The site on this target, a Bet v I/Major latex protein domain-containing protein from Marchantiales, mixes charge with grease. Acidic side chains line its helices and loops, close to aromatic and aliphatic ones. A binder has to cover nonpolar surface without stranding the charged groups beside it, which pay a price when they lose water and find no partner.

The target sequence, possibly a single domain of the protein: MPVFTHEMELGISGARYWASVKDHTAVFPKILPEEIASMRFIQGAGELGSVRITKFGPAPEGSYVKEKLVGLQPQKLCVTWAEIEGGHLTQGFSKWIFASQVVAIDDTKCKLKFTIEYDGGDLDNNEGFIDETKEMLTRSFRLLEQYLKQNQAQVTATA

The starting binder, a nanobody (VHH) of 121 residues: EVQLVESGGGLVQPGGSLRLSCAASGRLSSIARYGWFRQAPGKGRELVASISARSGKTYYPDSVEGRFTISRDNAKRMVYLQMNSLRAEDTAVYYCAARPLFGGGLEYYYWGQGTQVTVSS

A model of the two together, with the target as the first chain:
């Protein structure tokens, strides 16, 4: 199975980051308001098997992705989302699975390890997708880091 | 919003050269990649070159490798396609396109209106 990985270091503790994971669906539209028009659960509320839909903007009218939470492993600090409709599946991919894992470095730092498992793809029209995905992840999660540093009291305790 | 406007198309003899230009405007920081596509009558749209907006890394399909070169001028917000050693089968409408960093599942979302290239003796 084709797979690639990406890593980035955050200036927040692993515990702080992990506590925020339950809120990511609500937070991402706030930190990427021009890129994400909305993001919400359409099944469940964040437990294993939950489904969320992301609507992009100002992307092509109707651009969206539905993702299912297929892995939730608190002991490994890992979450896994599989695309089930839209997104990469409209571009010749038959599989697109995103996992993130938190690795503590110390009380003030952690490392995020992203793993993308995929299959298929129209390489003539999807050239450069690995580097572009890494760029998108870095930009998104750097903004998340900034949000978490600014909103220390707004990270809820339910994780 | 991103807008793309192509220019530079025309009639050229086989073996000749032509340079297409694409003027880009709007929120260009949201773009991951620019591409040139072509479409001959009765055929599907075909990518012929692309370039990363960030790194400048290029891609060419086998059908045009060695004859076409994509480039950018960030200061002028231009994307170019240099086409050399043109053949009759290169006759097509050429489109400038852009792929956003977010959304669209890696789809080229923004498109120009196209410029005609005709290669004939």
């Amino acid at each position: 199975m084709p797979v690639f990985t990406h890593e980035m270091e955050l200036g927040i503790s692993g515990a702080r980051y992990w506590a925020s994971v339950k809120d990511h669906t609500a937070v991402f539209p706030k930190i990427l308001p021009e890129e994400i028009a909305s993001m919400r659960f359409i099944q469940g509320a964040g437990e294993l098997g939950s489904v969320r839909i992301t609507k992009f903007g100002p992307a092509p009218e109707g651009s969206y992705v539905k993702e299912k939470l297929v892995g939730l492993q608190p002991q490994k600090l890992c979450v896994t989302w599989a695309e089930i409709e839209g997104g990469h599946l409209t571009q010749g991919f038959s599989k697109w699975i995103f996992a993130s894992q938190v690795v503590a470095i110390d009380d003030t730092k952690c490392k995020l390890k992203f793993t993308i498992e995929y299959d298929g793809g129209d390489l003539d029209n999807n050239e450069g997708f690995i580097d572009e995905t890494k760029e998108m992840l870095t930009r998104s999660f750097r903004l998340l880091e900034q949000y978490l540093k600014q909103n220390q009291a707004q990270v809820t305790a339910t994780a | 919003e991103v807008q793309l406007v192509e220019s530079g198309g025309g009639l050229v003899q086989p073996g000749g050269s032509l340079r297409l230009s694409c003027a880009a405007s709007g929120r260009l920081s949201s773009i991951a990649r620019y591409g040139w596509f072509r479409q001959a009558p009765g055929k599907g749209r075909e990518l012929v070159a692309s370039i990363s907006a960030r790194s400048g890394k290029t891609y060419y399909p086998d059908s045009v490798e060695g004859r076409f070169t994509i480039s950018r001028d960030n200061a002028k917000r231009m994307v170019y396609l240099q086409m050399n050693s043109l053949r009759a089968e290169d006759t097509a409408v050429y489109y400038c396109a852009a792929r956003p960093l977010f959304g669209g599942g890696l789809e080229y979302y923004y498109w120009g209106q196209g410029t005609q290239v005709t290669v004939s003796s």

All structures and outcomes here are computed, and no statement about binding rests on an experiment. Numbering runs sequentially along each chain rather than by an antibody scheme. Each round makes substitutions in the parent, the best design up to that point, which at first is the starting nanobody. Substitutions are always in the binder.

Round 1 tests R27Y+G105R. According to the prediction, the pair leaves the binder about as good as the parent at holding the target. In CDR1, R27 forms salt bridges with target E34 and E35 but sits near the like charge of target R139. Tyrosine gives up the bridges, escapes the repulsion and hydrogen-bonds to E35 and R139, plausibly an even trade. In CDR3, R105 rests against target Q91, which glycine only grazes. The parent stays.

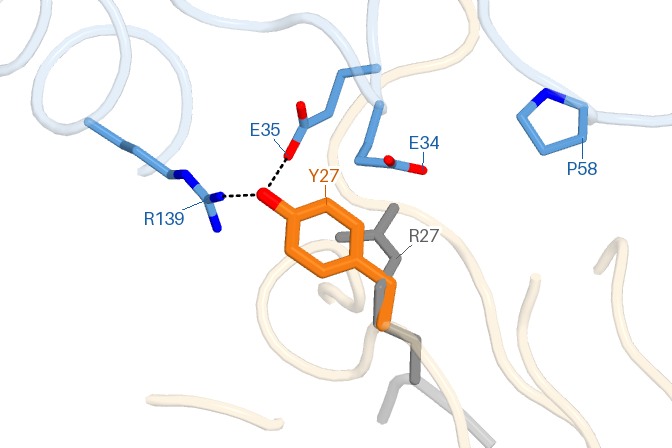
R27Y near target E34, E35 and R139, with the old side chain gray, the new one orange and target residues blue. Only one of the repeated predictions is pictured each time, with dashes for its possible hydrogen bonds; some don't hold up in repeat predictions, and the text doesn't count them.

Round 2 tries S50R+Y110M. The predicted binding call is a loss. S50 in CDR2 hydrogen-bonds to target E127, while Y110 in CDR3 has no steady contact. Arginine might seem a natural partner for a glutamate, but it may be too long for a space that serine fits. The variant cannot be placed reliably on the target, so this is conjecture, and neither substitution is kept.

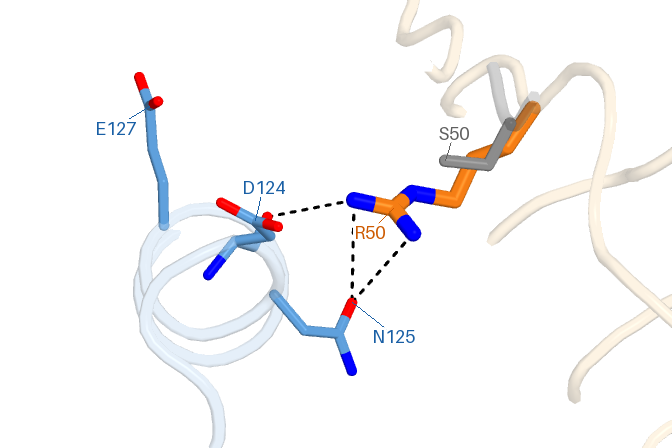
S50R beside target D124, N125 and E127.

Round 3 makes R33Q+G103Y. With these present, the binder's hold is expected to loosen sharply. R33 in CDR1 lies against target E127 and forms a salt bridge with E132, which neutral glutamine cannot do. G103 in CDR3 only brushes target F56 and S63, and a tyrosine ring there may need more room than exists. No dependable pose emerges to tell these explanations apart, and the parent stands.

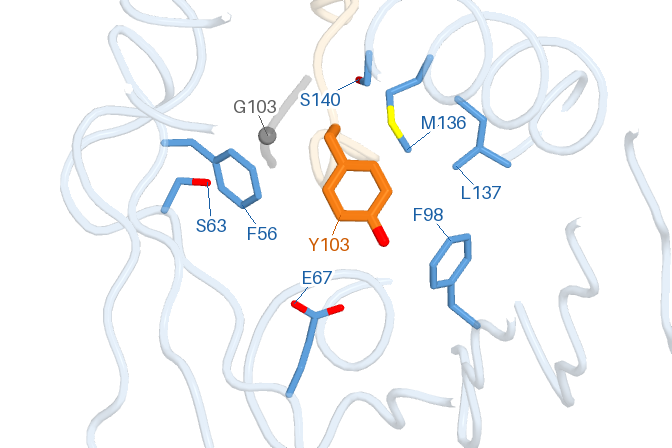
G103Y, with the variant laid onto the parent's pose, near target F56, S63, F98 and M136.

Round 4 introduces G104P+L106P, both in CDR3. The prediction makes the binder far better at holding the target. G104 offers only a backbone hydrogen bond to target S63, whereas P104 packs against F56 and G87 and bonds backbone to backbone with H88. L106 touches target H88, F93 and F129; P106 leaves H88, keeps both phenylalanines and adds Q91 and N126. Binder E107 gains a backbone bond to Q91, and R99 trades its salt bridge to target E127 for packing on F129, while R33 stops packing on E127. The prolines probably stiffen the loop in a shape that fits, though their shares cannot be separated. This variant becomes the parent.

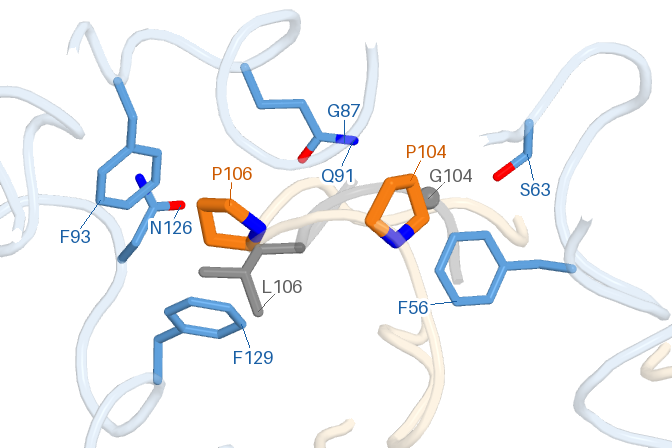
G104P and L106P among target F56, G87, Q91, F93, N126 and F129.

Round 5 tests R54E+F102V. The computed call for binding is a loss. R54 in CDR2 forms a salt bridge with target E135, though it also lies near target R139. Glutamate removes that repulsion but puts an acid against E135. F102 in CDR3 spans target L32, E35, M136 and R139, while the smaller valine reaches only E35 and F56. Either the reversed charge or the lost nonpolar cover could be responsible, and both are dropped.

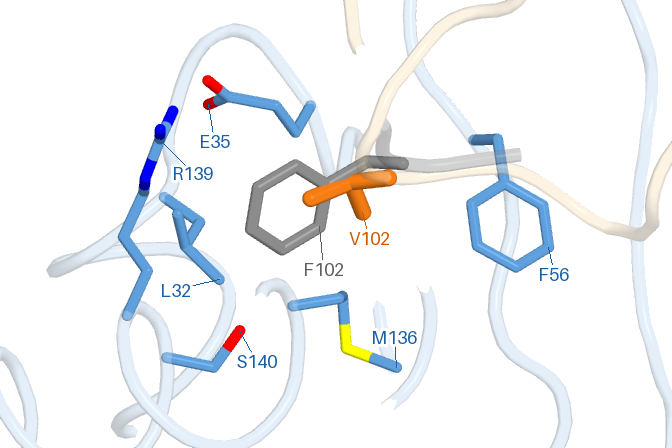
F102V near target L32, E35, F56, M136 and R139.

Round 6 tries Y108W+Y109I in CDR3. The modelled hold loosens greatly. Neither tyrosine nor tryptophan at 108 makes steady contact in this background. Y109, however, lays its ring on target A59 and P60 and hydrogen-bonds to Q91, and isoleucine does none of this. Binder R99 also leaves target F129. Losing Y109 is the more visible explanation, although tryptophan could be disturbing the loop. The parent is unchanged.

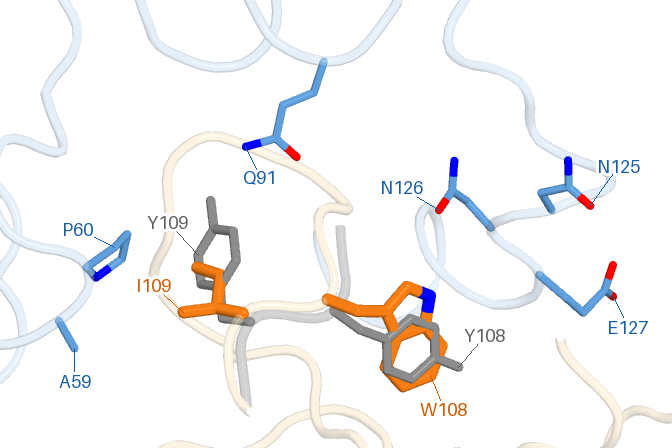
Y108W and Y109I with target A59, P60, Q91 and E127.

Round 7 makes R54S+P106L. The binder is predicted to be much worse at holding the target. S54 still hydrogen-bonds to target E135 but cannot form a salt bridge. L106 retains target F93, N126 and F129 and loses Q91. The effects spread along CDR3: P104 loses its backbone bond to target H88, L101 leaves E132 and R99 leaves F129. This suggests that P106 helps position its neighbours, but the simultaneous loss of R54 clouds the matter. The variant is set aside.

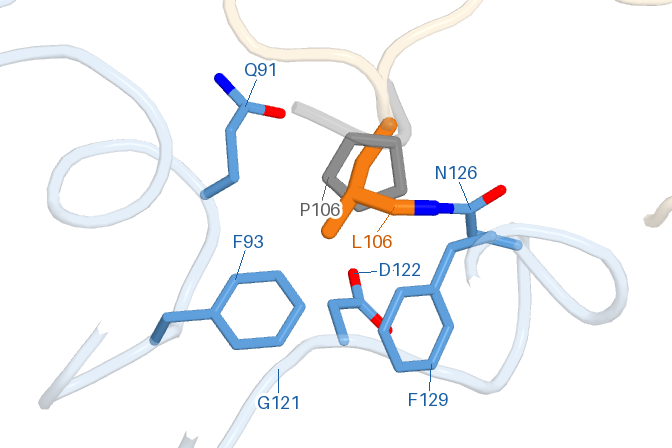
P106L beside target Q91, F93, N126 and F129.

Round 8 introduces Y59R+Y110Q. The predicted call against the target is a loss. Y59 in CDR2 lies against target E127, and arginine keeps that contact while adding a salt bridge. Q110 packs on target A59, which Y110 scarcely reaches. The contacts look richer and so do not explain the result; an extra salt bridge is no guarantee of a better design. The parent remains.

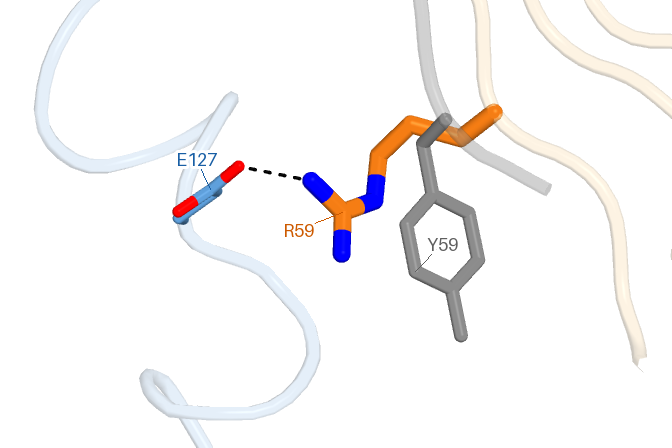
Y59R next to target E127.

Round 9 tests P104E+Y110D. With both in place, the hold is expected to weaken severely, and the model finds no trustworthy pose. P104 sits against target F56 and G87 and bonds to the backbone of H88, while Y110 only skims P58 and A59. Glutamate would remove the proline's constraint and put charge against an aromatic ring, and both new acids approach an already acidic site. Neither is carried forward.

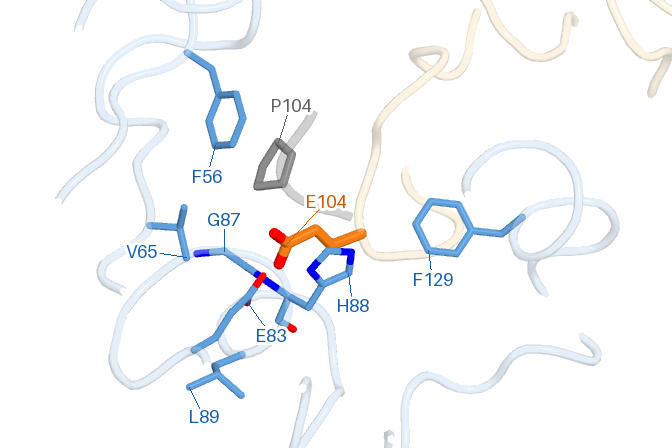
P104E, with the variant laid onto the parent's pose, near target F56, E83, G87 and H88.

Round 10 tries F102Q+P106A. According to the prediction, the binder becomes far worse at holding the target. In the parent, F102 covers target L32 and M136, and P106 covers F93 and F129. Polar glutamine and small alanine would weaken both nonpolar patches at once. That is a likely reason, though the variant has no convincing placement in which to check it. The parent is retained.

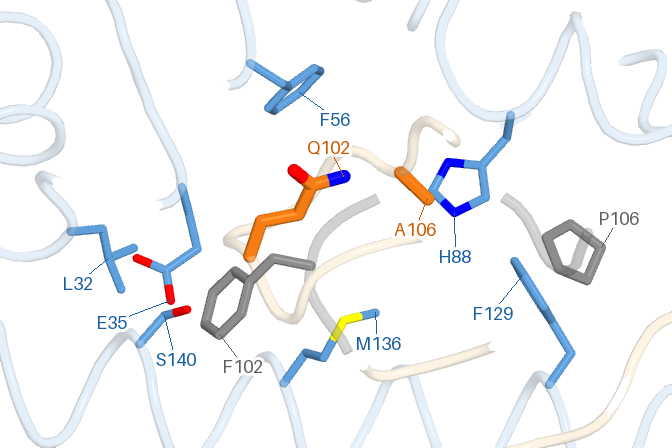
F102Q and P106A near target L32, E35, H88, F129 and M136.

Round 11 makes G103D+Y109H. The computed binding call is a large loss. D103 gains a hydrogen bond to target S63, but brings charge to a spot beside F56. H109 keeps target A59 and loses the tyrosine's contact with P60 and bond to Q91. Binder P104 also shifts its backbone bond from target H88 to Q91. As in round 6, a loss accompanies replacement of Y109, again with a second substitution present. Both are discarded.

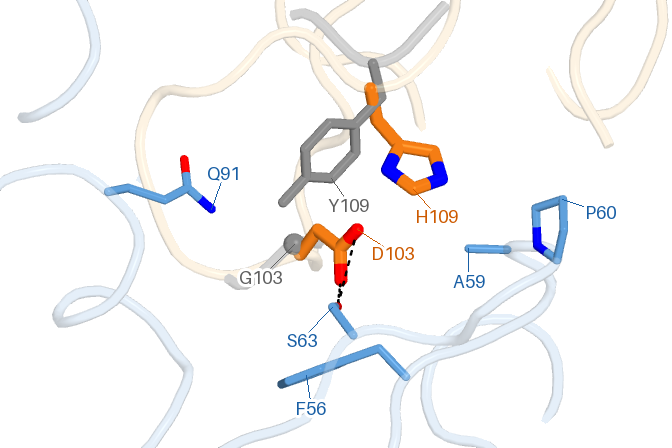
G103D and Y109H with target F56, A59, P60, S63 and Q91.

Round 12 introduces G103I+E107R. With this pair, the hold is predicted to tighten. Where glycine hardly meets target F56, isoleucine packs against both F56 and A59. R107 keeps the packing and backbone bond that glutamate makes with target Q91, so any benefit from it may lie in a charge better matched to the acidic site. Binder S30 gains a hydrogen bond to target E35, and R99 leaves F129. P104 moves its backbone bond from H88 to Q91, a shift shared with round 11 and thus unlikely to explain the gain. The pair is carried forward as the new parent.

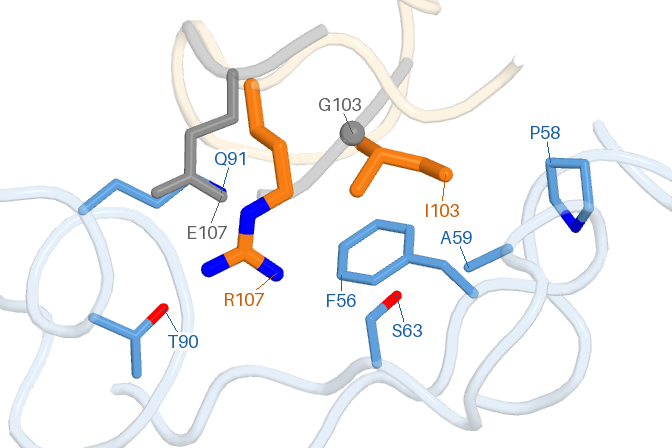
G103I and E107R near target F56, A59, T90 and Q91.

Round 13 tests R99S+F102Y. The prediction has the binder holding the target far less well, with no reliable pose. R99 in CDR3 hydrogen-bonds to target N126 and forms a salt bridge with E132, and serine has neither the reach nor the charge. Tyrosine preserves the ring at 102 but adds a hydroxyl that may be unwelcome near target L32 and M136. The blame cannot be divided, and the parent stays.

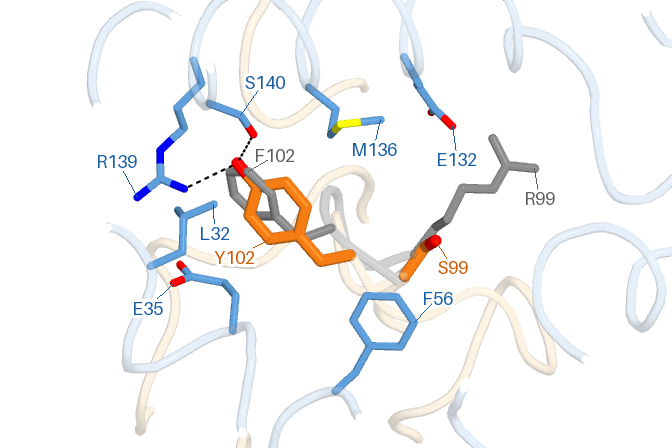
R99S and F102Y with target L32, E35, E132, M136 and R139.

Round 14 tries R54S+R107I. The predicted call for binding is a heavy loss. S54 again reduces the salt bridge with target E135 to a hydrogen bond. I107 still touches target Q91, but the backbone bonds to Q91 from both 107 and P104 disappear, and P106 comes off F129. Removing two positive charges may cost attraction as well as loop fit. The variant goes no further.

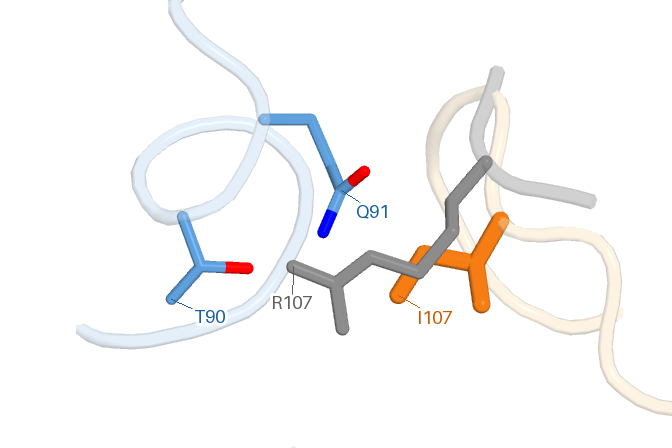
R107I beside target T90 and Q91.

Round 15 makes S29D+L101R. The modelled hold loosens. S29 in CDR1 makes a backbone hydrogen bond to target R139; D29 loses it and sits near the negative E34. L101 in CDR3 lies along a target helix, touching E132, E135, M136 and R139. Arginine packs only on M136 and brings its charge close to R139. Each substitution thus meets a like charge, a plausible cause, and neither is adopted.

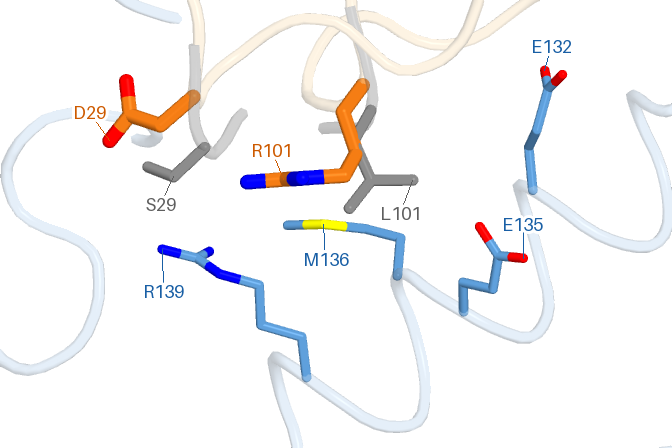
S29D and L101R with target E132, E135, M136 and R139.

Round 16 introduces Y59H+P106L. The binder is predicted to be far worse at holding the target. H59 stays against target E127 and adds hydrogen bonds to it and to the backbone of D124. L106 keeps target F93, N126 and F129 and swaps packing on Q91 for a backbone bond, while binder Y109 loses its bond to Q91. These contacts hardly account for so large a drop. The echo of round 7 points toward the proline's rigidity, without isolating it. The parent stands.

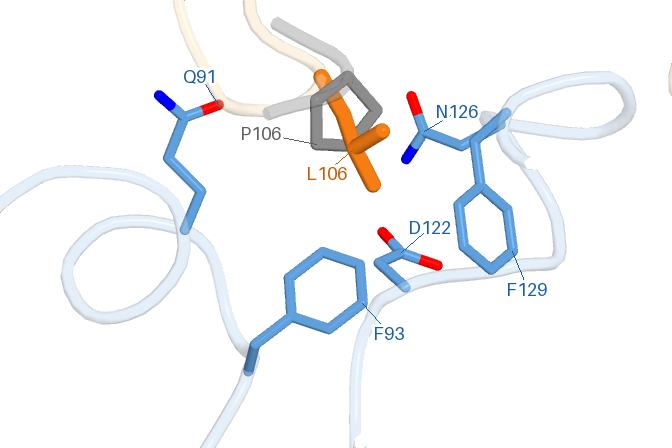
P106L among target Q91, F93, N126 and F129.

Round 17 tests R99K+L101M. The computed call for binding is a large loss, conservative as both substitutions look. Lysine keeps the salt bridge with target E132 but not the hydrogen bond to N126. Methionine retains target M136 and R139 and gives up E132 and E135. Binder R33, R54 and P106 also lose contacts, despite gains elsewhere that include a salt bridge from binder K57 to target D131. Arginine's forked head and leucine's branched shape may matter beyond charge and greasiness. Both original residues remain.

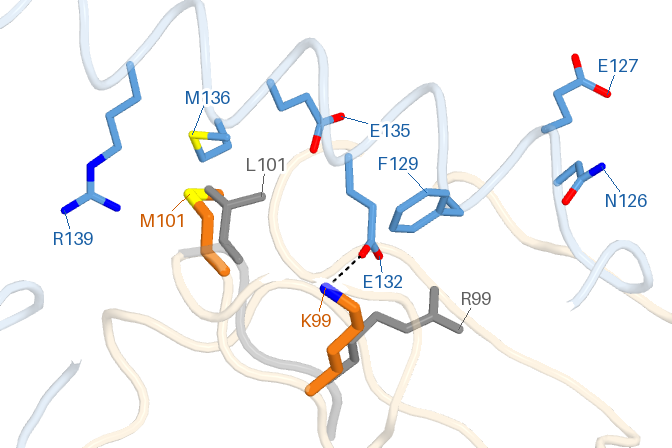
R99K and L101M near target N126, E132, E135, M136 and R139.

Round 18 tries R33D+Y59N. The hold is expected to loosen drastically, and no credible pose is found. R33 bonds to the backbone of target E127 and forms a salt bridge with E132, so aspartate would replace attraction with repulsion. Asparagine also removes the ring that Y59 rests on E127. The charge reversal is the likelier culprit, and the parent is kept.

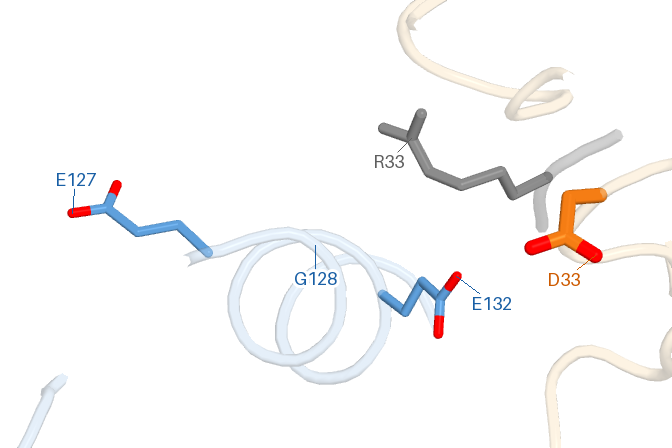
R33D beside target E127, G128 and E132.

The best design overall is the round 12 variant, carrying G103I+G104P+L106P+E107R, all in CDR3. It is predicted to bind far better than the starting nanobody, and its interface is modelled with confidence.

Its sequence: EVQLVESGGGLVQPGGSLRLSCAASGRLSSIARYGWFRQAPGKGRELVASISARSGKTYYPDSVEGRFTISRDNAKRMVYLQMNSLRAEDTAVYYCAARPLFIPGPRYYYWGQGTQVTVSS

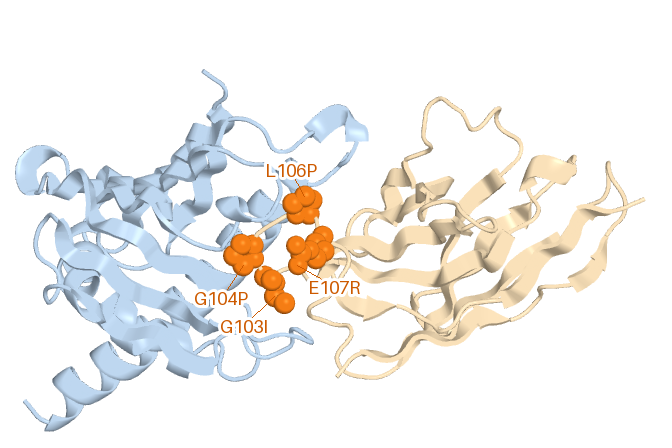
The final complex, with the target pale blue, the binder pale orange and the side chains that differ from the start as orange spheres.

Substitutions always come in pairs here, so preferences at single positions are inferences. The predictions favor a stiff, largely nonpolar CDR3: leucine at 101 along the helix bearing target M136, phenylalanine at 102 against L32 and M136, isoleucine at 103 on F56 and A59, and prolines at 104 and 106 against F56, H88, F93 and F129. Target Q91 takes hydrogen bonds from the loop's backbone and from a tyrosine at 109, whose ring also covers P60.

Around that core, the predictions favor arginine at binder positions 33 and 99 for target E132, at 54 for E135, and at 107, with tyrosine at 59 against E127. Position 27 appears more forgiving, accepting arginine or tyrosine beside target E34 and E35. They disfavor new acids, a positive charge at 101 next to target R139, smaller or more polar residues on the nonpolar patches, and replacing either proline. Adding arginine simply because a glutamate is nearby, as at 50 and 59, brings no predicted gain in the pairs tried.